# Fitting a minibinder to the head-tail adaptor of Roseibium alexandrii

This site mixes exposed aromatic rings and small nonpolar side chains with charged residues and a glycine-containing loop. The chemical problem is to cover the greasy parts while giving the polar groups acceptable neighbours, here with a helical minibinder of 89 residues.

Target, the head-tail adaptor: MLDVSLAVGALAKTVVLKTRDAGEYDQNGNWIAGAETSQNIQATVQPMRGRQLEDLPEGIRTEAKWLIWSRWDLAVDDHIETGGETYRVMYVWPREEGGFTRGVLGLTS

Starting binder: GPAEMDEEEEEEIRAMVMLMLADYLISQGISAEEAEAKLAGMSREEKIAISKQMKKHLKKQLKQATDPKERKRLKSQLKYIEMFLADLQ

Folding the sequences together gives this model.
Amino acid sequence: MLDVSLAVGALAKTVVLKTRDAGEYDQNGNWIAGAETSQNIQATVQPMRGRQLEDLPEGIRTEAKWLIWSRWDLAVDDHIETGGETYRVMYVWPREEGGFTRGVLGLTS
Amino acid sequence: GPAEMDEEEEEEIRAMVMLMLADYLISQGISAEEAEAKLAGMSREEKIAISKQMKKHLKKQLKQATDPKERKRLKSQLKYIEMFLADLQ
Repeated sequence: MLDVSLAVGALAKTVVLKTRDAGEYDQNGNWIAGAETSQNIQATVQPMRGRQLEDLPEGIRTEAKWLIWSRWDLAVDDHIETGGETYRVMYVWPREEGGFTRGVLGLTS
Repeated sequence: GPAEMDEEEEEEIRAMVMLMLADYLISQGISAEEAEAKLAGMSREEKIAISKQMKKHLKKQLKQATDPKERKRLKSQLKYIEMFLADLQ
């Protein structure tokens, strides 16, 4: 019999990782935004629990919604598109020794 | 304690192993979308079987790896698979 947590829990799924290169100023002082790239990655996405929320900096706690795991590096302000929604990466822990990254997603305005 | 995983640890192990299973399936030549669907449709027993195959694959990679960072990564991944399997069996 399947464990219910395994049947409905954090299954790997495809999400879209959107990243942006650093911007720069041109010779006239105008800001030029960096290029945005999108790539499909595998991730597990699950609701954040109360204990996990308490460990976050207070400034992001109310906007945090999802815990994400991925083999790809994630950076704060990267975006994750999944389930018809786009989320912002709000927090990233140091990379795990097995080559995984854990992060926090919140809704964009 | 050393003999116990708390709920958070169990969730972390499961999340990481599911990612490893997805990558393993993709390495066998199917699309990421097909891998997702296949994992969602696998029974507990099927997940155990594929995890054992992945464990064998990773053990072969570890025997051939010479880079210390890669060896450490592989050892961690094997540990997570073993913990996952122990929880399921």

Every structure here is computed, and each mutation's effect is read from a model's rating of the interface, not measured. Mutations are always in the binder. Each candidate is built from and compared with the incumbent, the best design so far.

## 1. E12D + M16A + L19I + M20L

In the binder's first helix, E12 pairs with target R102, M16 and L19 lie against target W69 and F100, and M20 also touches F100. What happens when all four change?

Prediction: The modelled interface deteriorates sharply. A16 keeps only F100, and binder Y80 loses its hydrogen bond to target E96. Thinner packing may contribute, but no single mutation can be blamed.

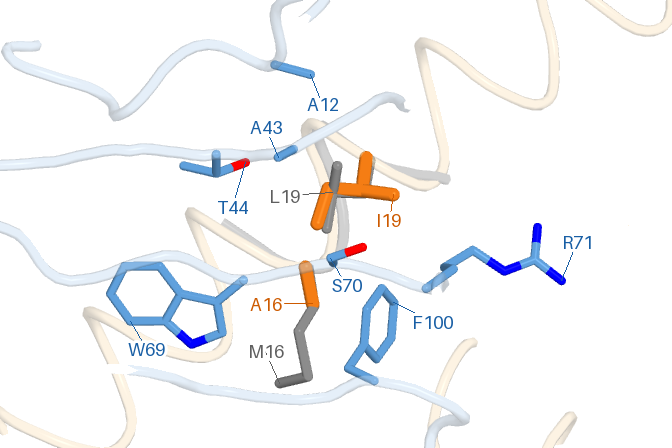
L19I and M16A near target T44, W69 and F100, with old side chains gray, new ones orange and target residues blue. Here and below, any dashes link polar atoms that lie close in one sampled model; the text counts only contacts that most of the models share.

## 2. E8R + R14V + M20A + Q77M

Binder E8 grazes target R51, Q52 and R102, R14 touches target L6, and M20 touches target F100. Q77, in helix 4, hydrogen-bonds to the backbone of target G98. How does this set fare?

Prediction: It is far inferior by the score, and the model cannot place the binder reliably. Methionine cannot replace glutamine's hydrogen bond, one of several possible causes.

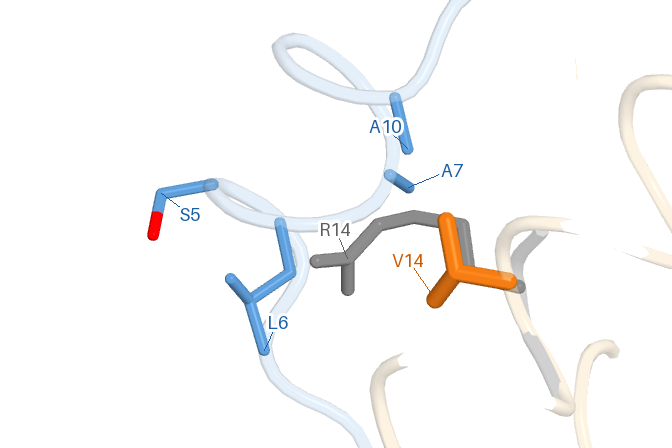
R14V beside target S5, L6, A7 and A10.

## 3. E12D

Binder E12 rests on target W69 and forms a salt bridge with R102. What does the same charge do on a shorter side chain?

Prediction: The mutation is predicted to be damaging. D12 hydrogen-bonds to target W69 and pairs with R95 and R102, but binder M16 loses target W69 and E96. The shorter reach may gain polar contacts at the cost of neighbouring packing.

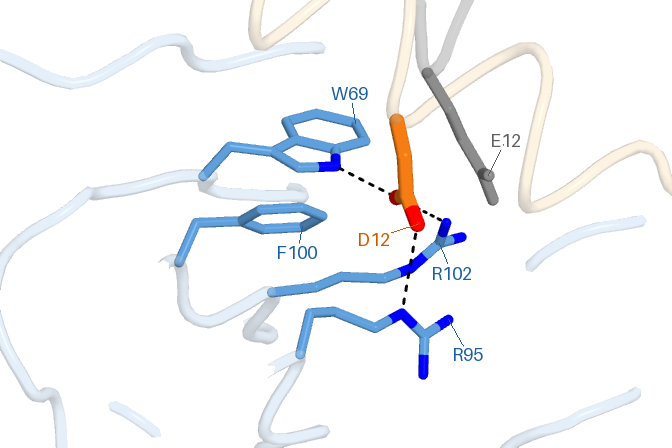
E12D among target W69, R95, F100 and R102.

## 4. A22V

Binder A22, in helix 1, only brushes target A12 and Q42. Does a larger nonpolar group matter?

Prediction: The change is predicted to be tolerated, and the incumbent stays. V22 sits against both residues, while binder M18 loses target L11, so the gain and loss may cancel.

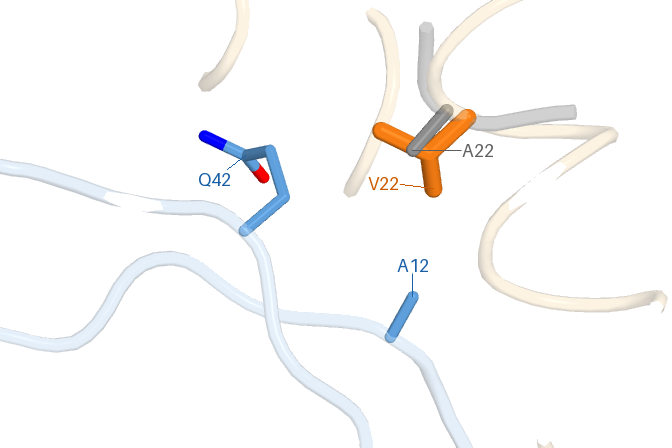
A22V next to target A12 and Q42.

## 5. A22Q + R44D + E45F + Y80F

Binder A22 skims the target, while R44 and E45 in helix 3 make no lasting contact. Y80, in helix 4, touches target F100 and hydrogen-bonds to E96. What follows from replacing them?

Prediction: Predicted affinity falls. The binder shifts, and F80, lacking the hydroxyl, lies against target E97 and F100. The lost hydrogen bond is a plausible cause, though it is not isolated.

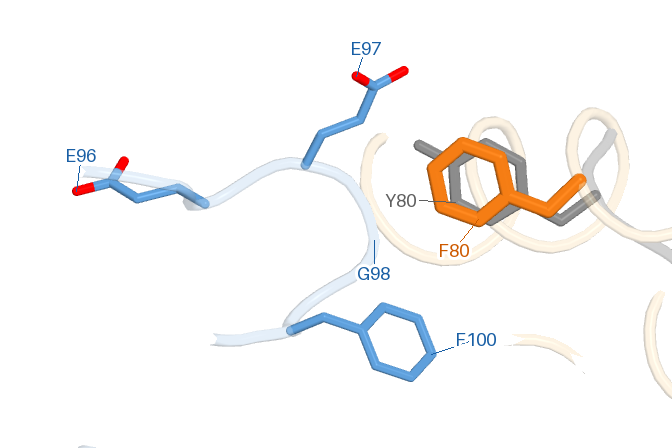
Y80F beside target E96, E97, G98 and F100.

## 6. L19N

Binder L19 nestles among target Q42, A43, T44, W69, S70 and F100. How does an amide of similar size compare?

Prediction: The score is much poorer, and no trustworthy pose emerges. Burying asparagine against aromatic rings probably strips away its water without supplying enough hydrogen bonds in return.

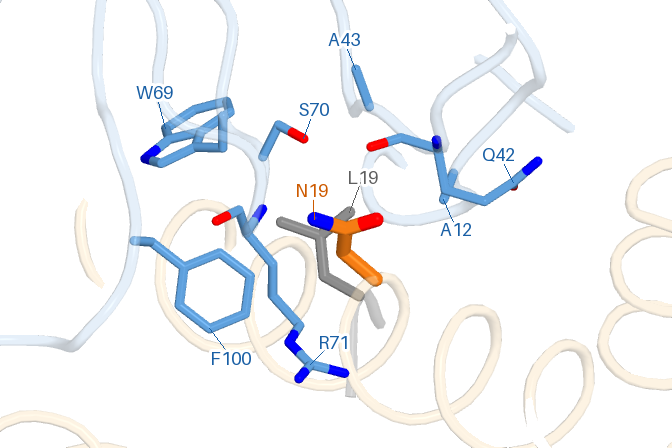
L19N with target A43, W69, S70 and F100 around it.

## 7. L19W

Binder L19 contacts both target rings, W69 and F100. What if it becomes aromatic itself?

Prediction: This is predicted to be severely damaging, and the binder's position becomes uncertain. The indole is probably too large for the space that leucine fills.

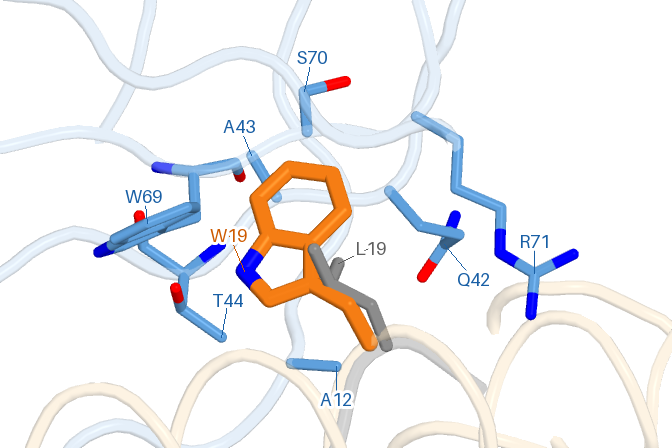
L19W, laid onto the incumbent's pose, near target Q42, T44, W69 and R71.

## 8. E11S + E12K + A15D + R73I

Binder E11 and E12 pair with target R49 and R102. A15 lies against target T44 and W69, and R73 against target G98. What does redistributing the charges do?

Prediction: The modelled interface deteriorates greatly, leaving no dependable pose. Two acidic partners for target arginines disappear, and a carboxylate replaces a tucked-in methyl group. Either could matter.

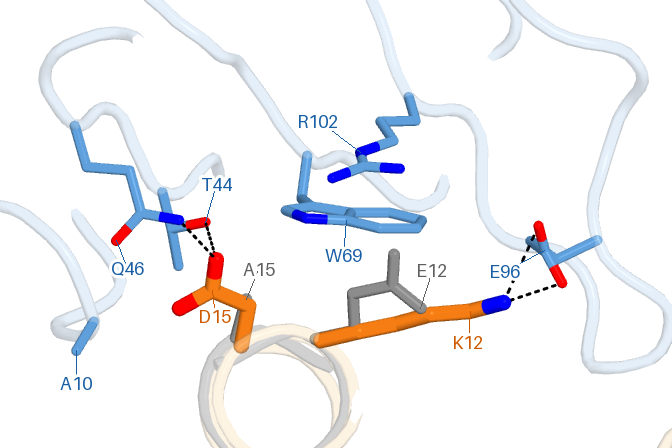
A15D and E12K near target T44, W69, E96 and R102.

## 9. E12R

Binder E12 lies along target W69 and pairs with R102. What does reversing its charge do?

Prediction: Predicted affinity holds about level, and the incumbent remains. R12 still rests on target W69 and finds a new partner in target E96, although binder Y80 loses that residue. Given the aspartate result, length seems to matter more here than the sign of the charge.

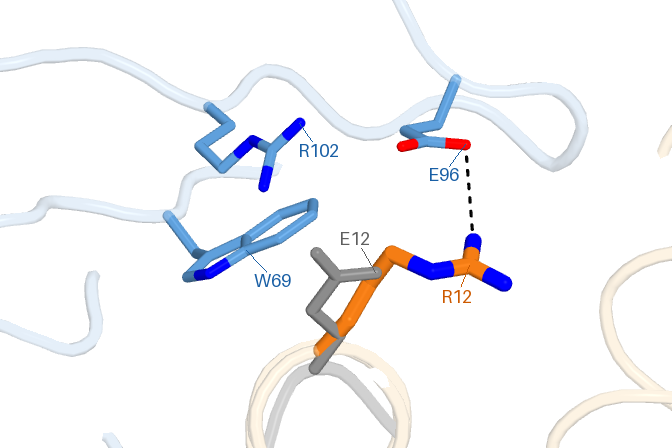
E12R with target W69, E96 and R102.

## 10. R73E

Binder R73, in helix 4, leans on G98 in a target loop that also holds E96 and E97. How does an acid fare here?

Prediction: The candidate is superior by the score and becomes the incumbent. E73 touches target G99 as well as G98. It may fit the loop more closely, but no new salt bridge appears, and the contacts explain little of the gain.

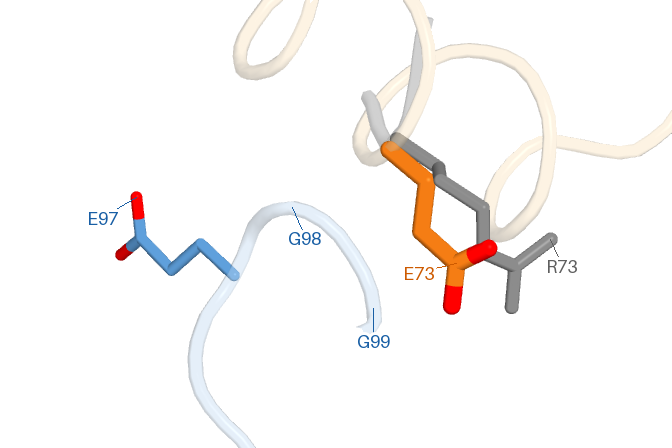
R73E against target E97, G98 and G99.

## 11. M16Q + E36L + E73R + Q77M

Binder M16 covers target W69, E96 and F100, and E36 in helix 2 hydrogen-bonds to target T14. E73 and Q77 meet the loop at target G98. What is their combined effect when mutated?

Prediction: Predicted affinity falls steeply, and the model settles on no convincing arrangement. The set undoes the previous gain, removes hydrogen-bonding groups and puts an amide against aromatic rings. These effects cannot be separated.

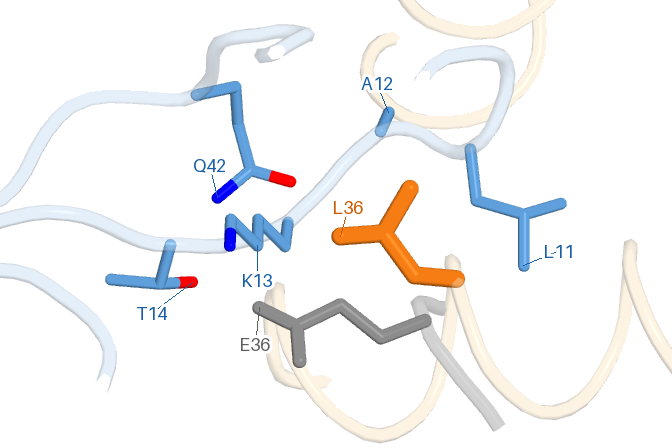
E36L, laid onto the incumbent's pose, near target K13, T14 and Q42.

## 12. L19I

Binder L19 sits between the target's Q42–T44 strand and W69, S70 and F100. Does moving its branch point matter?

Prediction: The modelled interface improves, and I19 is carried forward. It keeps target A43, T44, W69 and F100 but gives up Q42 and S70, while binder Y80 gains target G98. Shape appears to count for more than the number of neighbours. This mutation was also in candidate 1, whose loss therefore probably arose from its companions.

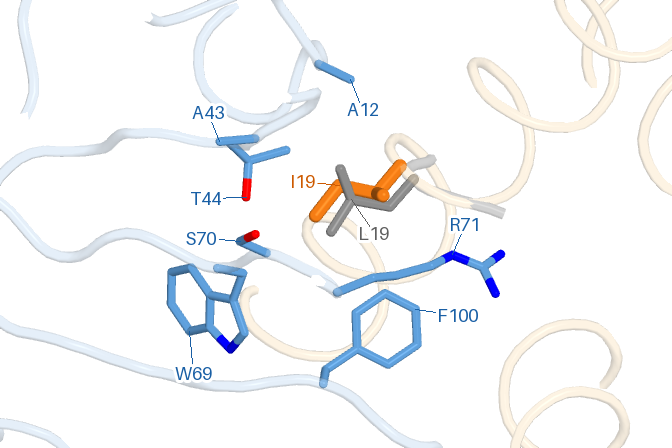
L19I among target A43, T44, W69 and F100.

## 13. E12D

Binder E12 still touches target W69 and pairs with R102. How does aspartate fare with I19 and E73 in place?

Prediction: It is far inferior by the score. D12 again bonds to target W69, R95 and R102, and binder M16 again loses target W69 and E96. The repetition suggests that a short side chain here unsettles the nearby fit.

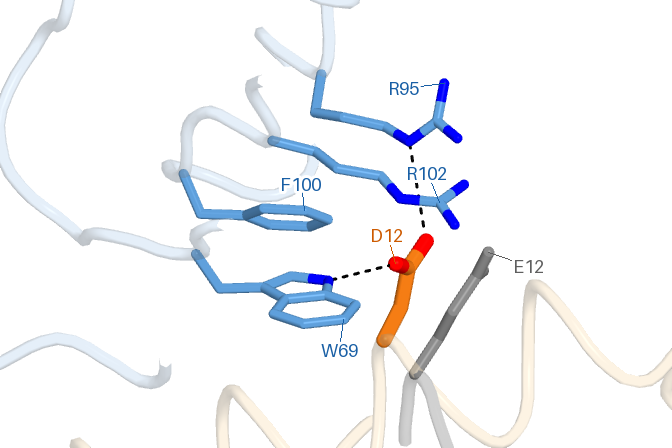
E12D beside target W69, R95, F100 and R102.

## 14. M16I

Binder M16 spans target W69, E96 and F100. What does a stiffer, branched side chain do?

Prediction: The swap is predicted to be tolerated but is not adopted. I16 keeps the same neighbours, suggesting that a medium-sized nonpolar group is enough.

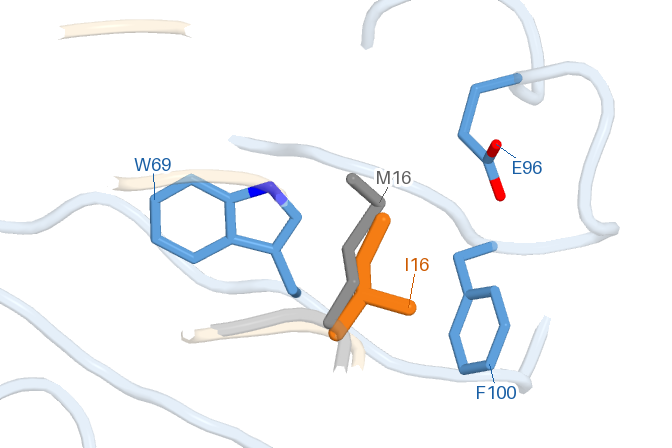
M16I against target W69, E96 and F100.

## 15. M16W

Binder M16 lies beside the rings of target W69 and F100. How does another ring fare there?

Prediction: The modelled interface deteriorates badly. W16 touches the same target residues as methionine, so the contacts do not explain the loss. Crowding by the rigid indole is one possibility.

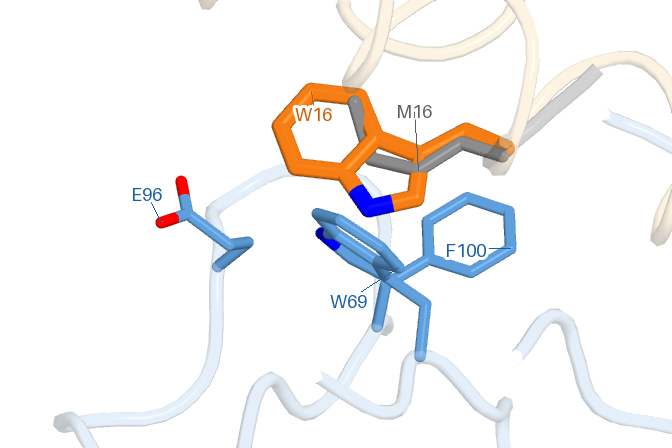
W16, from M16W, with target W69, E96 and F100.

## 16. A22G

Binder A22 makes only glancing contact with target A12 and Q42. What does removing its methyl group do?

Prediction: The score hardly moves, and the incumbent stands. G22 has no lasting target contact. Since valine is also tolerated, this position seems to contribute little.

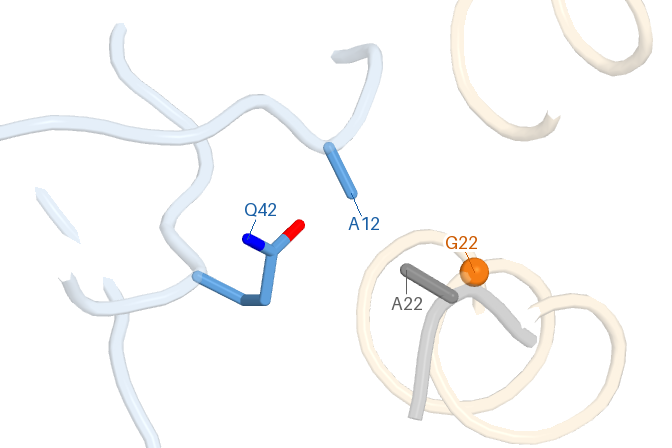
A22G near target A12 and Q42.

## 17. M16I + M18A + D23E + I81V

Binder M16 meets target W69, E96 and F100, M18 touches target L11, and D23 pairs with target R71. I81, in helix 4, has no regular target partner. How does this combination compare?

Prediction: It is predicted to be advantageous, and all four mutations enter the incumbent. E23 lies along target R71 while keeping the salt bridge, A18 still reaches L11, and I16 retains E96 and F100. Binder E11 gains target Q52 and W69. M16I alone is neutral, so the benefit probably involves the others, but none can be singled out.

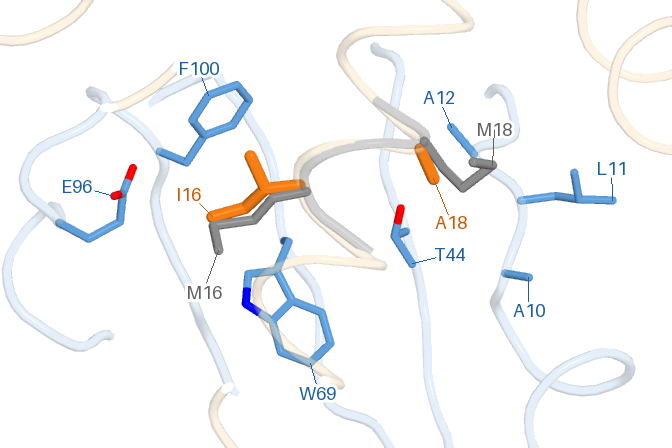
M16I and M18A near target L11, W69, E96 and F100.

## 18. I26M

Binder I26, in helix 1, touches target Q42. Does a longer, more flexible side chain matter?

Prediction: Predicted affinity is essentially unchanged, and I26 stays. M26 touches the same residue, so this contact appears undemanding.

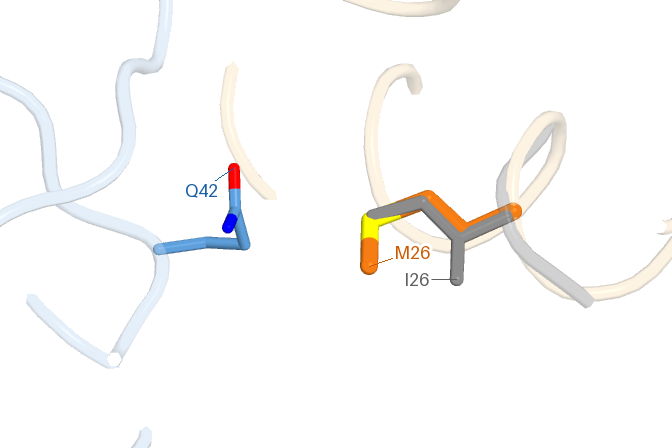
I26M beside target Q42.

## What this target wants

The best design is candidate 17, carrying M16I + M18A + L19I + D23E + R73E + I81V. It is far superior to the start by the score, and its interface is predicted with confidence.

Final binder: GPAEMDEEEEEEIRAIVAIMLAEYLISQGISAEEAEAKLAGMSREEKIAISKQMKKHLKKQLKQATDPKERKELKSQLKYVEMFLADLQ

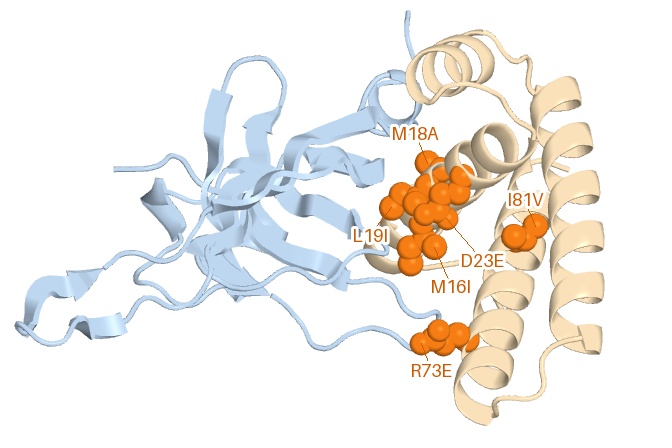
The whole final complex, with the target pale blue, the binder pale orange and side chains that differ from the start as orange spheres.

The predictions favor a compact nonpolar face on helix 1, with binder A15, I16, I19 and M20 covering target T44, W69 and F100. Position 19 does best with isoleucine, and position 16 accepts isoleucine or methionine. Position 12 favors a long side chain, glutamate or arginine, that can lie on target W69 and reach an opposite charge.

Around this core, binder E11 and E23 pair with target R49 and R71. Helix 4 holds the target's E96–F100 loop, with glutamate favored over arginine at 73 and hydrogen bonds from binder Q77 and Y80. Of these positions only 73 is tested alone. Binder positions 22 and 26 look permissive.

The predictions argue against tryptophan at 16 or 19, asparagine at 19 and aspartate at 12, even though that aspartate adds polar contacts.